Q: What is the starting design, and how does it sit?

A: It is a nanobody against an F5/8 type C domain-containing protein from Octopus. All structures and outcomes here are model predictions, untested by experiment.

Target: MCSLIQDKTRVRVSSVLNRDVKQFGKSGLFDCRDDTCWNSSEGTPQWILVDLGIQAEIKEIAISFQGGFAGKDCWIETSSSVNSNELKYLCKFYPEDNSTLQIFPLKESPTAQLIKIVFHTSTDFYGRIIVYKLDIIGVDLTEK

Starting nanobody: EVQLVESGGGLVQAGGSLRLSCVASGITSISKNMAWYRQPPGNERDWVATIFGESLNYADSVKGRFTVSRDNAKNTLYLQMNSLEPEDTATYYCWDLNRRIWGQGTLVTVSS

Computed backbone of the complex, before any changes:
């Protein structure tokens, strides 16, 4: 079991605070720096869509927020297809409102290439989400 | 070079109050988006409170006892801590969400 985030991983996000993609954009989610982040704009829901670029068995997600801007009522959607129209609901999860790295095991361990993390509500009244780190842990099923 | 310097820490009895300050140097204004964290002895750094523009958010453990404020004229972020408990003993840090820099820390010790 290892991180499934690779150079070929692509990510989209629902919004970026003040459209400042350099400072608050999606690139801060996966770099090796603890001091970079994604900041959403106001409104609900907010989401992150990850295309792993591989087929994998997804075991857990690990995510850290800025306290005050954590997901509250959240869920995960997955698809083995690259077509986001084929995303299917998987499960709900409920982060704590703090800045620790939180790990959410996925009991079903789905096979997927696309993972969408939906923050349906936020601990921020205005619906904003700030994520410092996102990691997706599992087993790469790609033939060697 | 930009630095954040906390002050106002010290020894206080349980039930007492302290006000911490965080002053930015090397810049003309403190960021609008700031946070307080604390690190209890032998433990990891815990989030305490966030000021984000005009929004204020507090960890459950301090809600109702701690208040964050900012004085833009003095370029200073404050943490007012009331009804202190021994569990509040920690080194307190300010965090600049925009510049992503930590302060140097100020030690608060709450005795029973």

Numbering is sequential along each chain. The binder meets mostly loops. Its framework Tyr37 hydrogen-bonds to target Gln66 and Ser99, while its Trp47 lies against target Gly67, Gly68 and Asp97. From CDR2, Thr50, Phe52, Ser55 and Asn57 cover the target's Gln66 to Phe69 stretch, Leu17, Arg128 and Ile130. From CDR3, Trp95, Leu97, Asn98 and Arg100 reach target Gln23, Asp35, Thr36, Gln66 and Tyr132.

Q: What does p.Lys32Tyr + p.Gly53Asp do to the binder?

A: It gives a large predicted loss. Neither Lys32 in CDR1 nor Gly53 in CDR2 has a steady target contact, and the variant cannot be placed reliably, so contacts offer no explanation. The starting design remains the current lead.

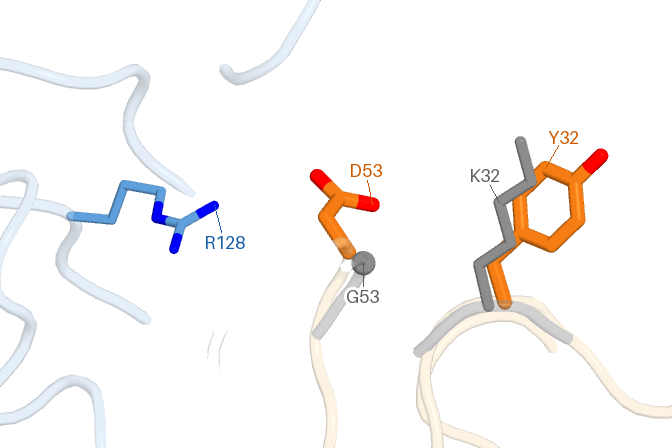
p.Lys32Tyr + p.Gly53Asp overlaid on the earlier pose near target Arg128, with old side chains gray, new ones orange and target residues blue. Only one of the repeated predictions is pictured each time, with dashes for its possible hydrogen bonds; the text counts only contacts that most of the models share.

Q: And p.Lys32Tyr + p.Leu97Phe?

A: Predicted affinity falls steeply. Leu97 in CDR3 rests against target Gln66, where a rigid ring may fit poorly, but the variant's pose is uncertain and either edit could be responsible.

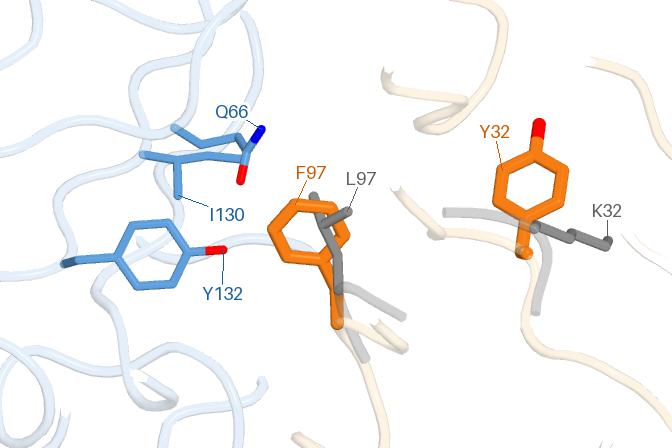
p.Lys32Tyr + p.Leu97Phe with target Gln66, Ile130 and Tyr132.

Q: How does p.Ala35Pro + p.Ser55Thr fare?

A: It is inferior by the score. Binder Ala35 only grazes target Gln66, and Ser55 hydrogen-bonds to target Arg128. Threonine keeps a hydroxyl, whereas proline might distort the backbone, though no dependable pose emerges to check this.

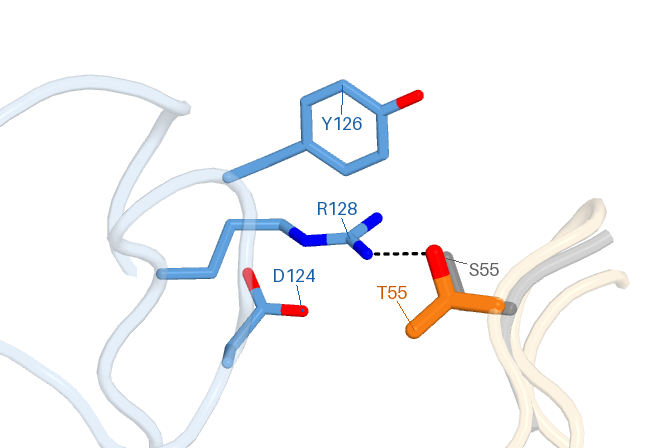
p.Ser55Thr with target Asp124, Tyr126 and Arg128.

Q: What about p.Ser55Tyr + p.Arg100Leu?

A: The pair is predicted to destabilize the complex greatly. Binder Arg100 hydrogen-bonds to the backbone of target Gln23 and Asp35, which a leucine side chain cannot do, and tyrosine is far bulkier than the serine facing target Arg128. Both are plausible costs, but the binding mode is unresolved.

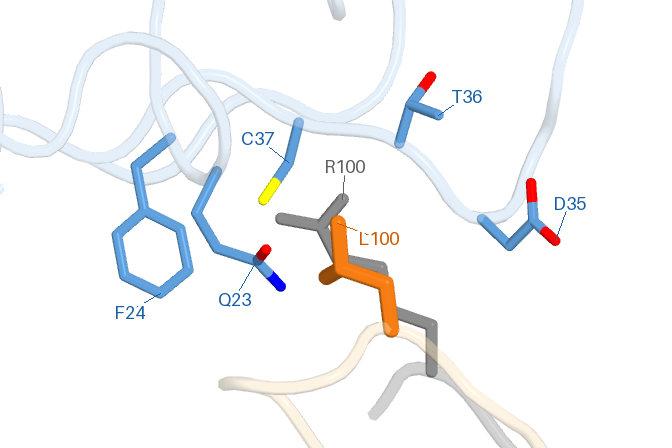
p.Arg100Leu with target Gln23, Asp35 and Thr36.

Q: What comes of p.Phe52Trp + p.Asn98Asp?

A: A predicted loss. Binder Phe52 nestles among target Leu17, Phe69, Arg128 and Ile130, where tryptophan may be too big. Binder Asn98 bonds to target Gln23 through its backbone, as aspartate also could. With no trustworthy pose, the cause stays open.

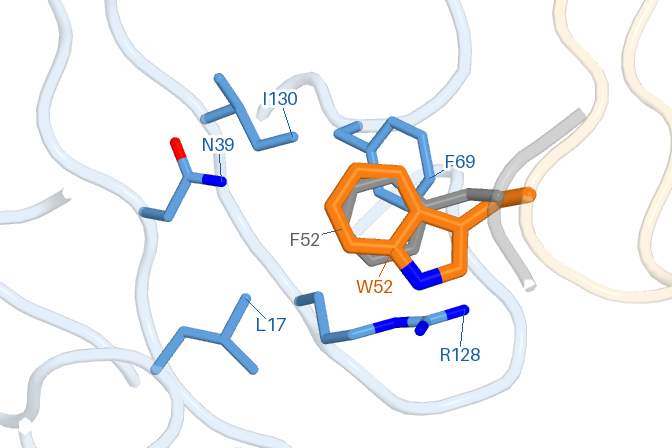
p.Phe52Trp with target Leu17, Phe69, Arg128 and Ile130.

Q: And p.Asn57Lys + p.Asn98Phe?

A: Predicted affinity rises sharply, and this variant becomes the current lead. In CDR2, Asn57 touches only target Gly68; the longer, positive Lys57 also reaches Phe69 and forms a salt bridge with Asp124. In CDR3, Phe98 keeps the backbone bond to target Gln23 and lays its ring against Leu17 and Phe24, although binder Phe52 lets go of Leu17. Charge pairing and hydrophobic burial probably both help, but their shares cannot be separated.

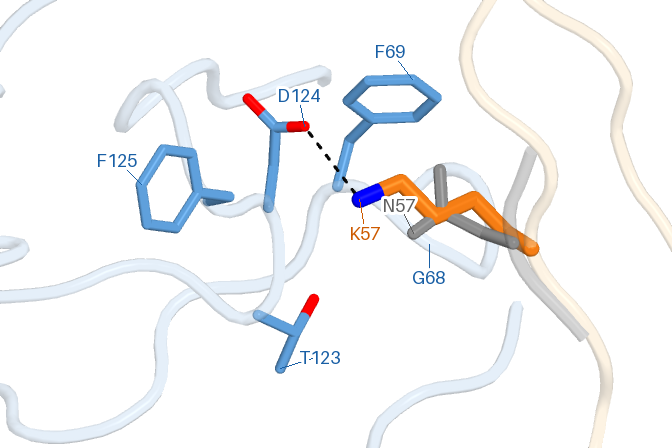
p.Asn57Lys with target Gly68, Phe69 and Asp124.

Q: What does p.Lys32Tyr + p.Leu97Phe do on this background?

A: It is again far inferior by the score. Binder Lys32 still has no steady partner and Leu97 still meets target Gln66, while the variant finds no convincing placement. Lys57 and Phe98 do not rescue this pair.

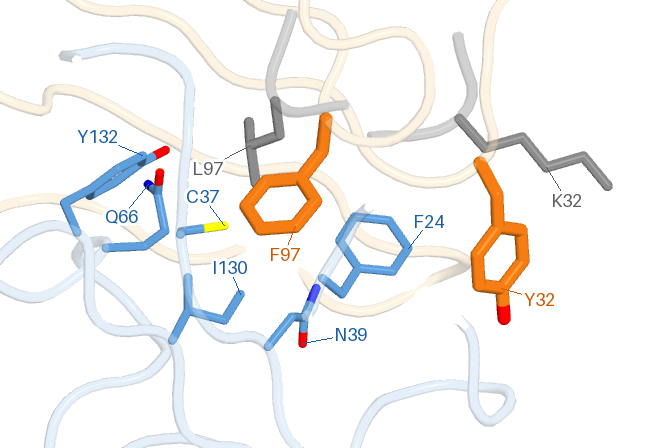
p.Lys32Tyr + p.Leu97Phe with target Cys37, Gln66 and Tyr132.

Q: How about p.Leu97Phe + p.Arg100Lys?

A: The predicted loss is large. Phe97 still meets target Gln66. In the current lead, Arg100 hydrogen-bonds to the backbone of target Asp34 and Thr36 and leans on Asp35, Thr36 and Tyr132; Lys100 merely brushes Gln23, Phe24, Asp35 and Cys37. Binder Tyr37 also loses target Ser99, and Trp47 loses Asp97, suggesting that the whole binder shifts.

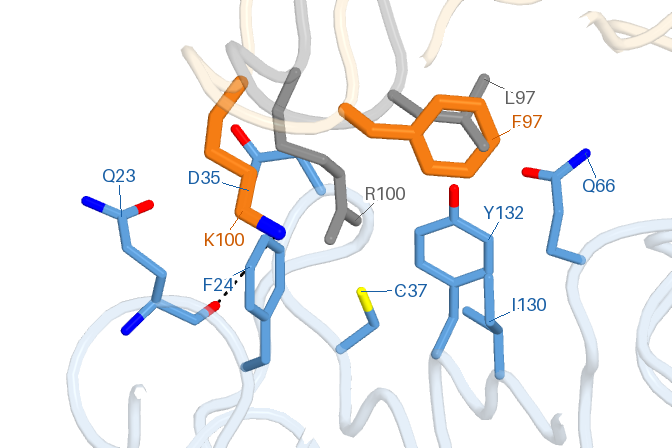
p.Leu97Phe + p.Arg100Lys with target Gln23, Asp35, Cys37 and Gln66.

Q: What happens with p.Lys32Tyr + p.Ser55Thr?

A: Predicted affinity falls. Tyr32, like the lysine, has no steady target contact, and Thr55 keeps the bond to target Arg128. The changes lie elsewhere: binder Lys57 trades its Asp124 salt bridge for a hydrogen bond to the target's Thr123 backbone, and Phe98 leaves target Leu17 while settling against Gln23. Those exchanges may account for the drop.

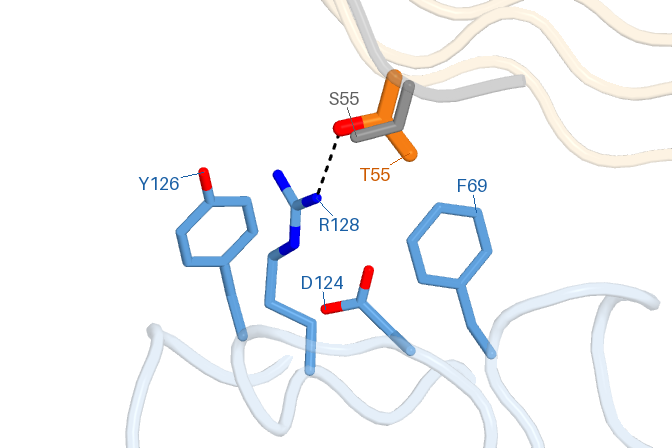
p.Ser55Thr with target Asp124, Tyr126 and Arg128.

Q: And p.Phe52Leu + p.Arg100Asn?

A: This is predicted to destabilize the complex severely. The binder gives up a ring lying against target Phe69, Arg128 and Ile130, and a long cation reaching the loop around Asp35. The smaller replacements may fall short, though the pose is too uncertain to tell.

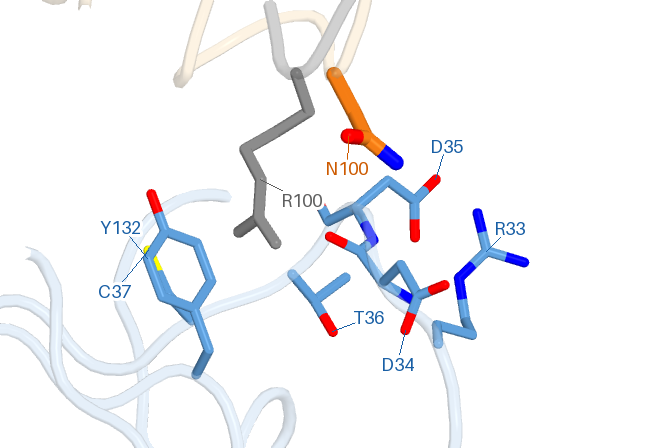
p.Arg100Asn with target Asp34, Asp35, Thr36 and Tyr132.

Q: What does p.Asn33Leu + p.Arg100Lys give?

A: A large predicted gain, making it the current lead. Asn33 in CDR1 has no steady contact, whereas Leu33 lightly touches target Asn39, Phe69 and Ile130. Lys100 lacks arginine's backbone bonds but stays against target Asp35 and Thr36. Binder Trp47 gains target Asn98, Thr50 gains Phe69, and Phe52 regains Leu17. Leucine may help the binder settle onto a hydrophobic patch. Lysine's earlier showing could reflect Phe97 or the absence of Leu33, so neither edit earns sole credit.

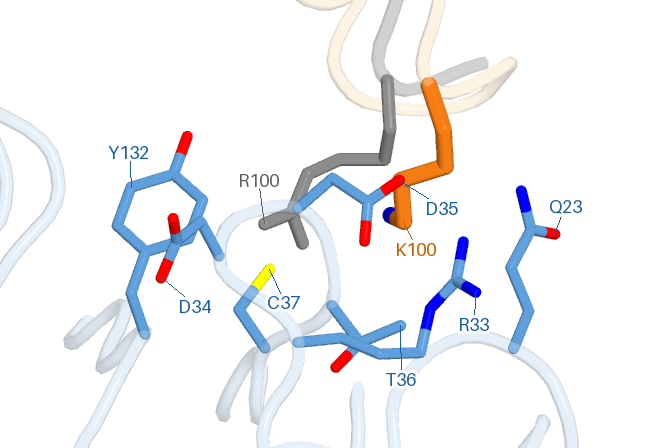
p.Arg100Lys with target Asp34, Asp35, Thr36 and Tyr132.

Q: How does p.Thr50Tyr + p.Lys57Tyr compare?

A: It is far inferior by the score. Binder Thr50 hydrogen-bonds to target Gln66 and the Gly67 backbone, where a large ring may not fit, and Tyr57 cannot form lysine's salt bridge with target Asp124. No reliable pose is available to confirm either idea.

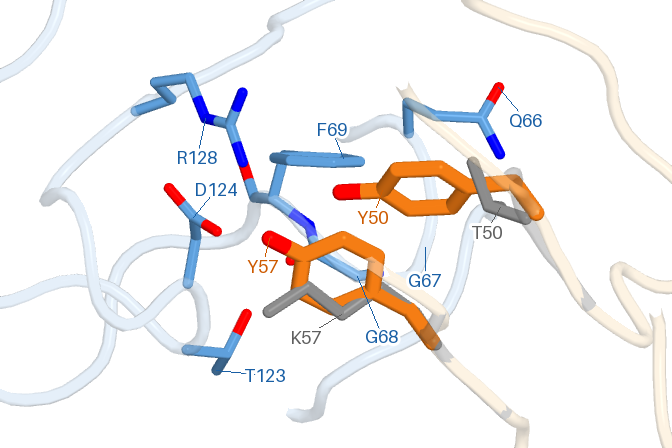
p.Thr50Tyr + p.Lys57Tyr overlaid on the earlier pose, with target Gln66, Gly67 and Asp124.

Q: What about p.Leu33Asn + p.Lys57His?

A: Predicted affinity drops a long way. The restored Asn33 holds no steady contact. His57 still lies against target Gly68, Phe69 and Asp124, but this shorter, mostly neutral residue makes no salt bridge. Binder Thr50, Phe52 and Trp95 also lose their packing with target Phe69, Leu17 and Asp35, respectively.

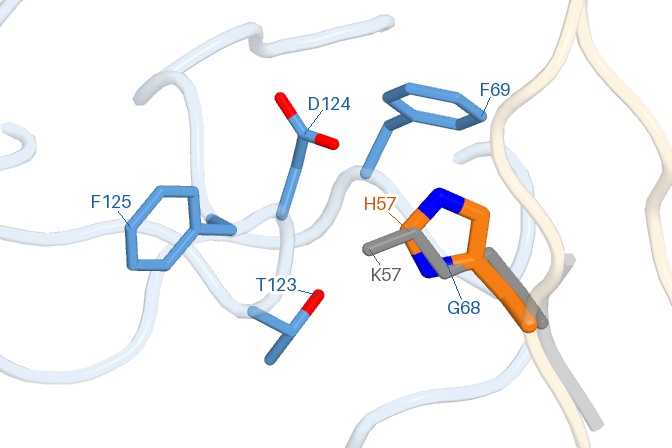
p.Lys57His with target Gly68, Phe69 and Asp124.

Q: And p.Thr50Val + p.Phe52Met?

A: The result is a heavy predicted loss. Val50 still touches target Phe69 but, lacking a hydroxyl, drops the bonds to Gln66 and Gly67. Met52 keeps phenylalanine's partners, target Leu17, Phe69 and Arg128. The binder gains contacts with target Phe24, Gln66 and Thr100, while its Leu97 loses Cys37 and its Phe98 loses Leu17. The missing hydrogen bonds are a likely cause, though methionine may contribute.

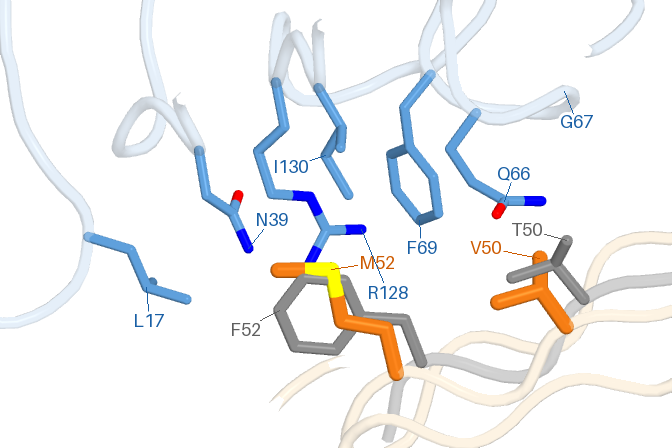
p.Thr50Val + p.Phe52Met with target Leu17, Gln66, Gly67, Phe69 and Arg128.

Q: What does p.Leu33Asn + p.Leu97Val do?

A: It is predicted to destabilize the complex strongly. Leu97 sits against target Cys37 and Gln66, while the shorter valine only skims Gln66 and Tyr132, and Asn33 again has no steady partner. Binder Phe52 gains target Ile130 and Lys100 gains Cys37, but the Thr50 contact with Phe69 and the Phe52 contact with Leu17 vanish. Both variants restoring Asn33 lose these two, hinting that Leu33 supports them.

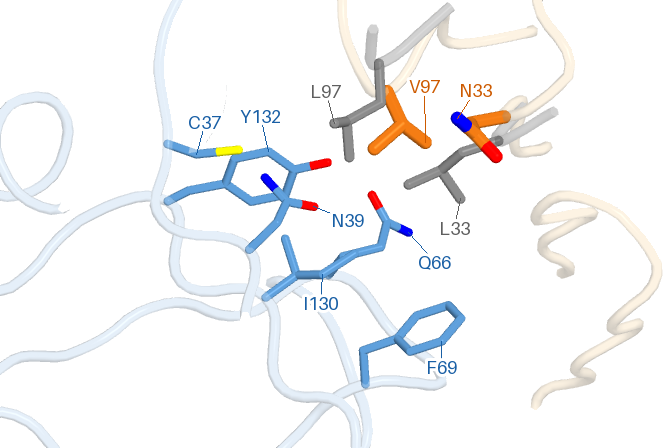
p.Leu33Asn + p.Leu97Val with target Cys37, Asn39, Gln66, Phe69 and Tyr132.

Q: Which design is best overall?

A: The one carrying p.Asn33Leu + p.Asn57Lys + p.Asn98Phe + p.Arg100Lys. It is far superior to the start by the score, and its interface is predicted with confidence.

Final nanobody: EVQLVESGGGLVQAGGSLRLSCVASGITSISKLMAWYRQPPGNERDWVATIFGESLKYADSVKGRFTVSRDNAKNTLYLQMNSLEPEDTATYYCWDLFRKIWGQGTLVTVSS

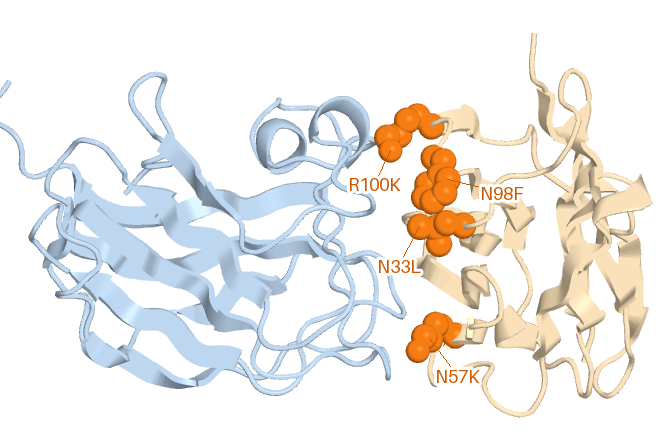
The final complex, target pale blue and binder pale orange, with side chains that differ from the start as orange spheres.

Q: What does this target want from a binder?

A: The predictions favor a long cation at binder position 57 for target Asp124, an aromatic ring at 98 for Leu17 and Phe24, and leucine at 33 near Phe69 and Ile130. Lysine at 100, beside target Asp35, is favored only in the company of Leu33.

They also favor keeping the binder's small hydroxyl residues, Thr50 for target Gln66 and Gly67 and Ser55 for Arg128, along with Phe52 against Phe69 and Leu97 against Gln66. Binder Tyr37, Trp47 and Trp95 carry further contacts but are never varied.

Since every edit comes paired, the warnings are tentative: avoid tyrosine at 32, bulk or a missing hydroxyl at 50, resizing 52 or 97, and uncharged side chains at 57 or 100.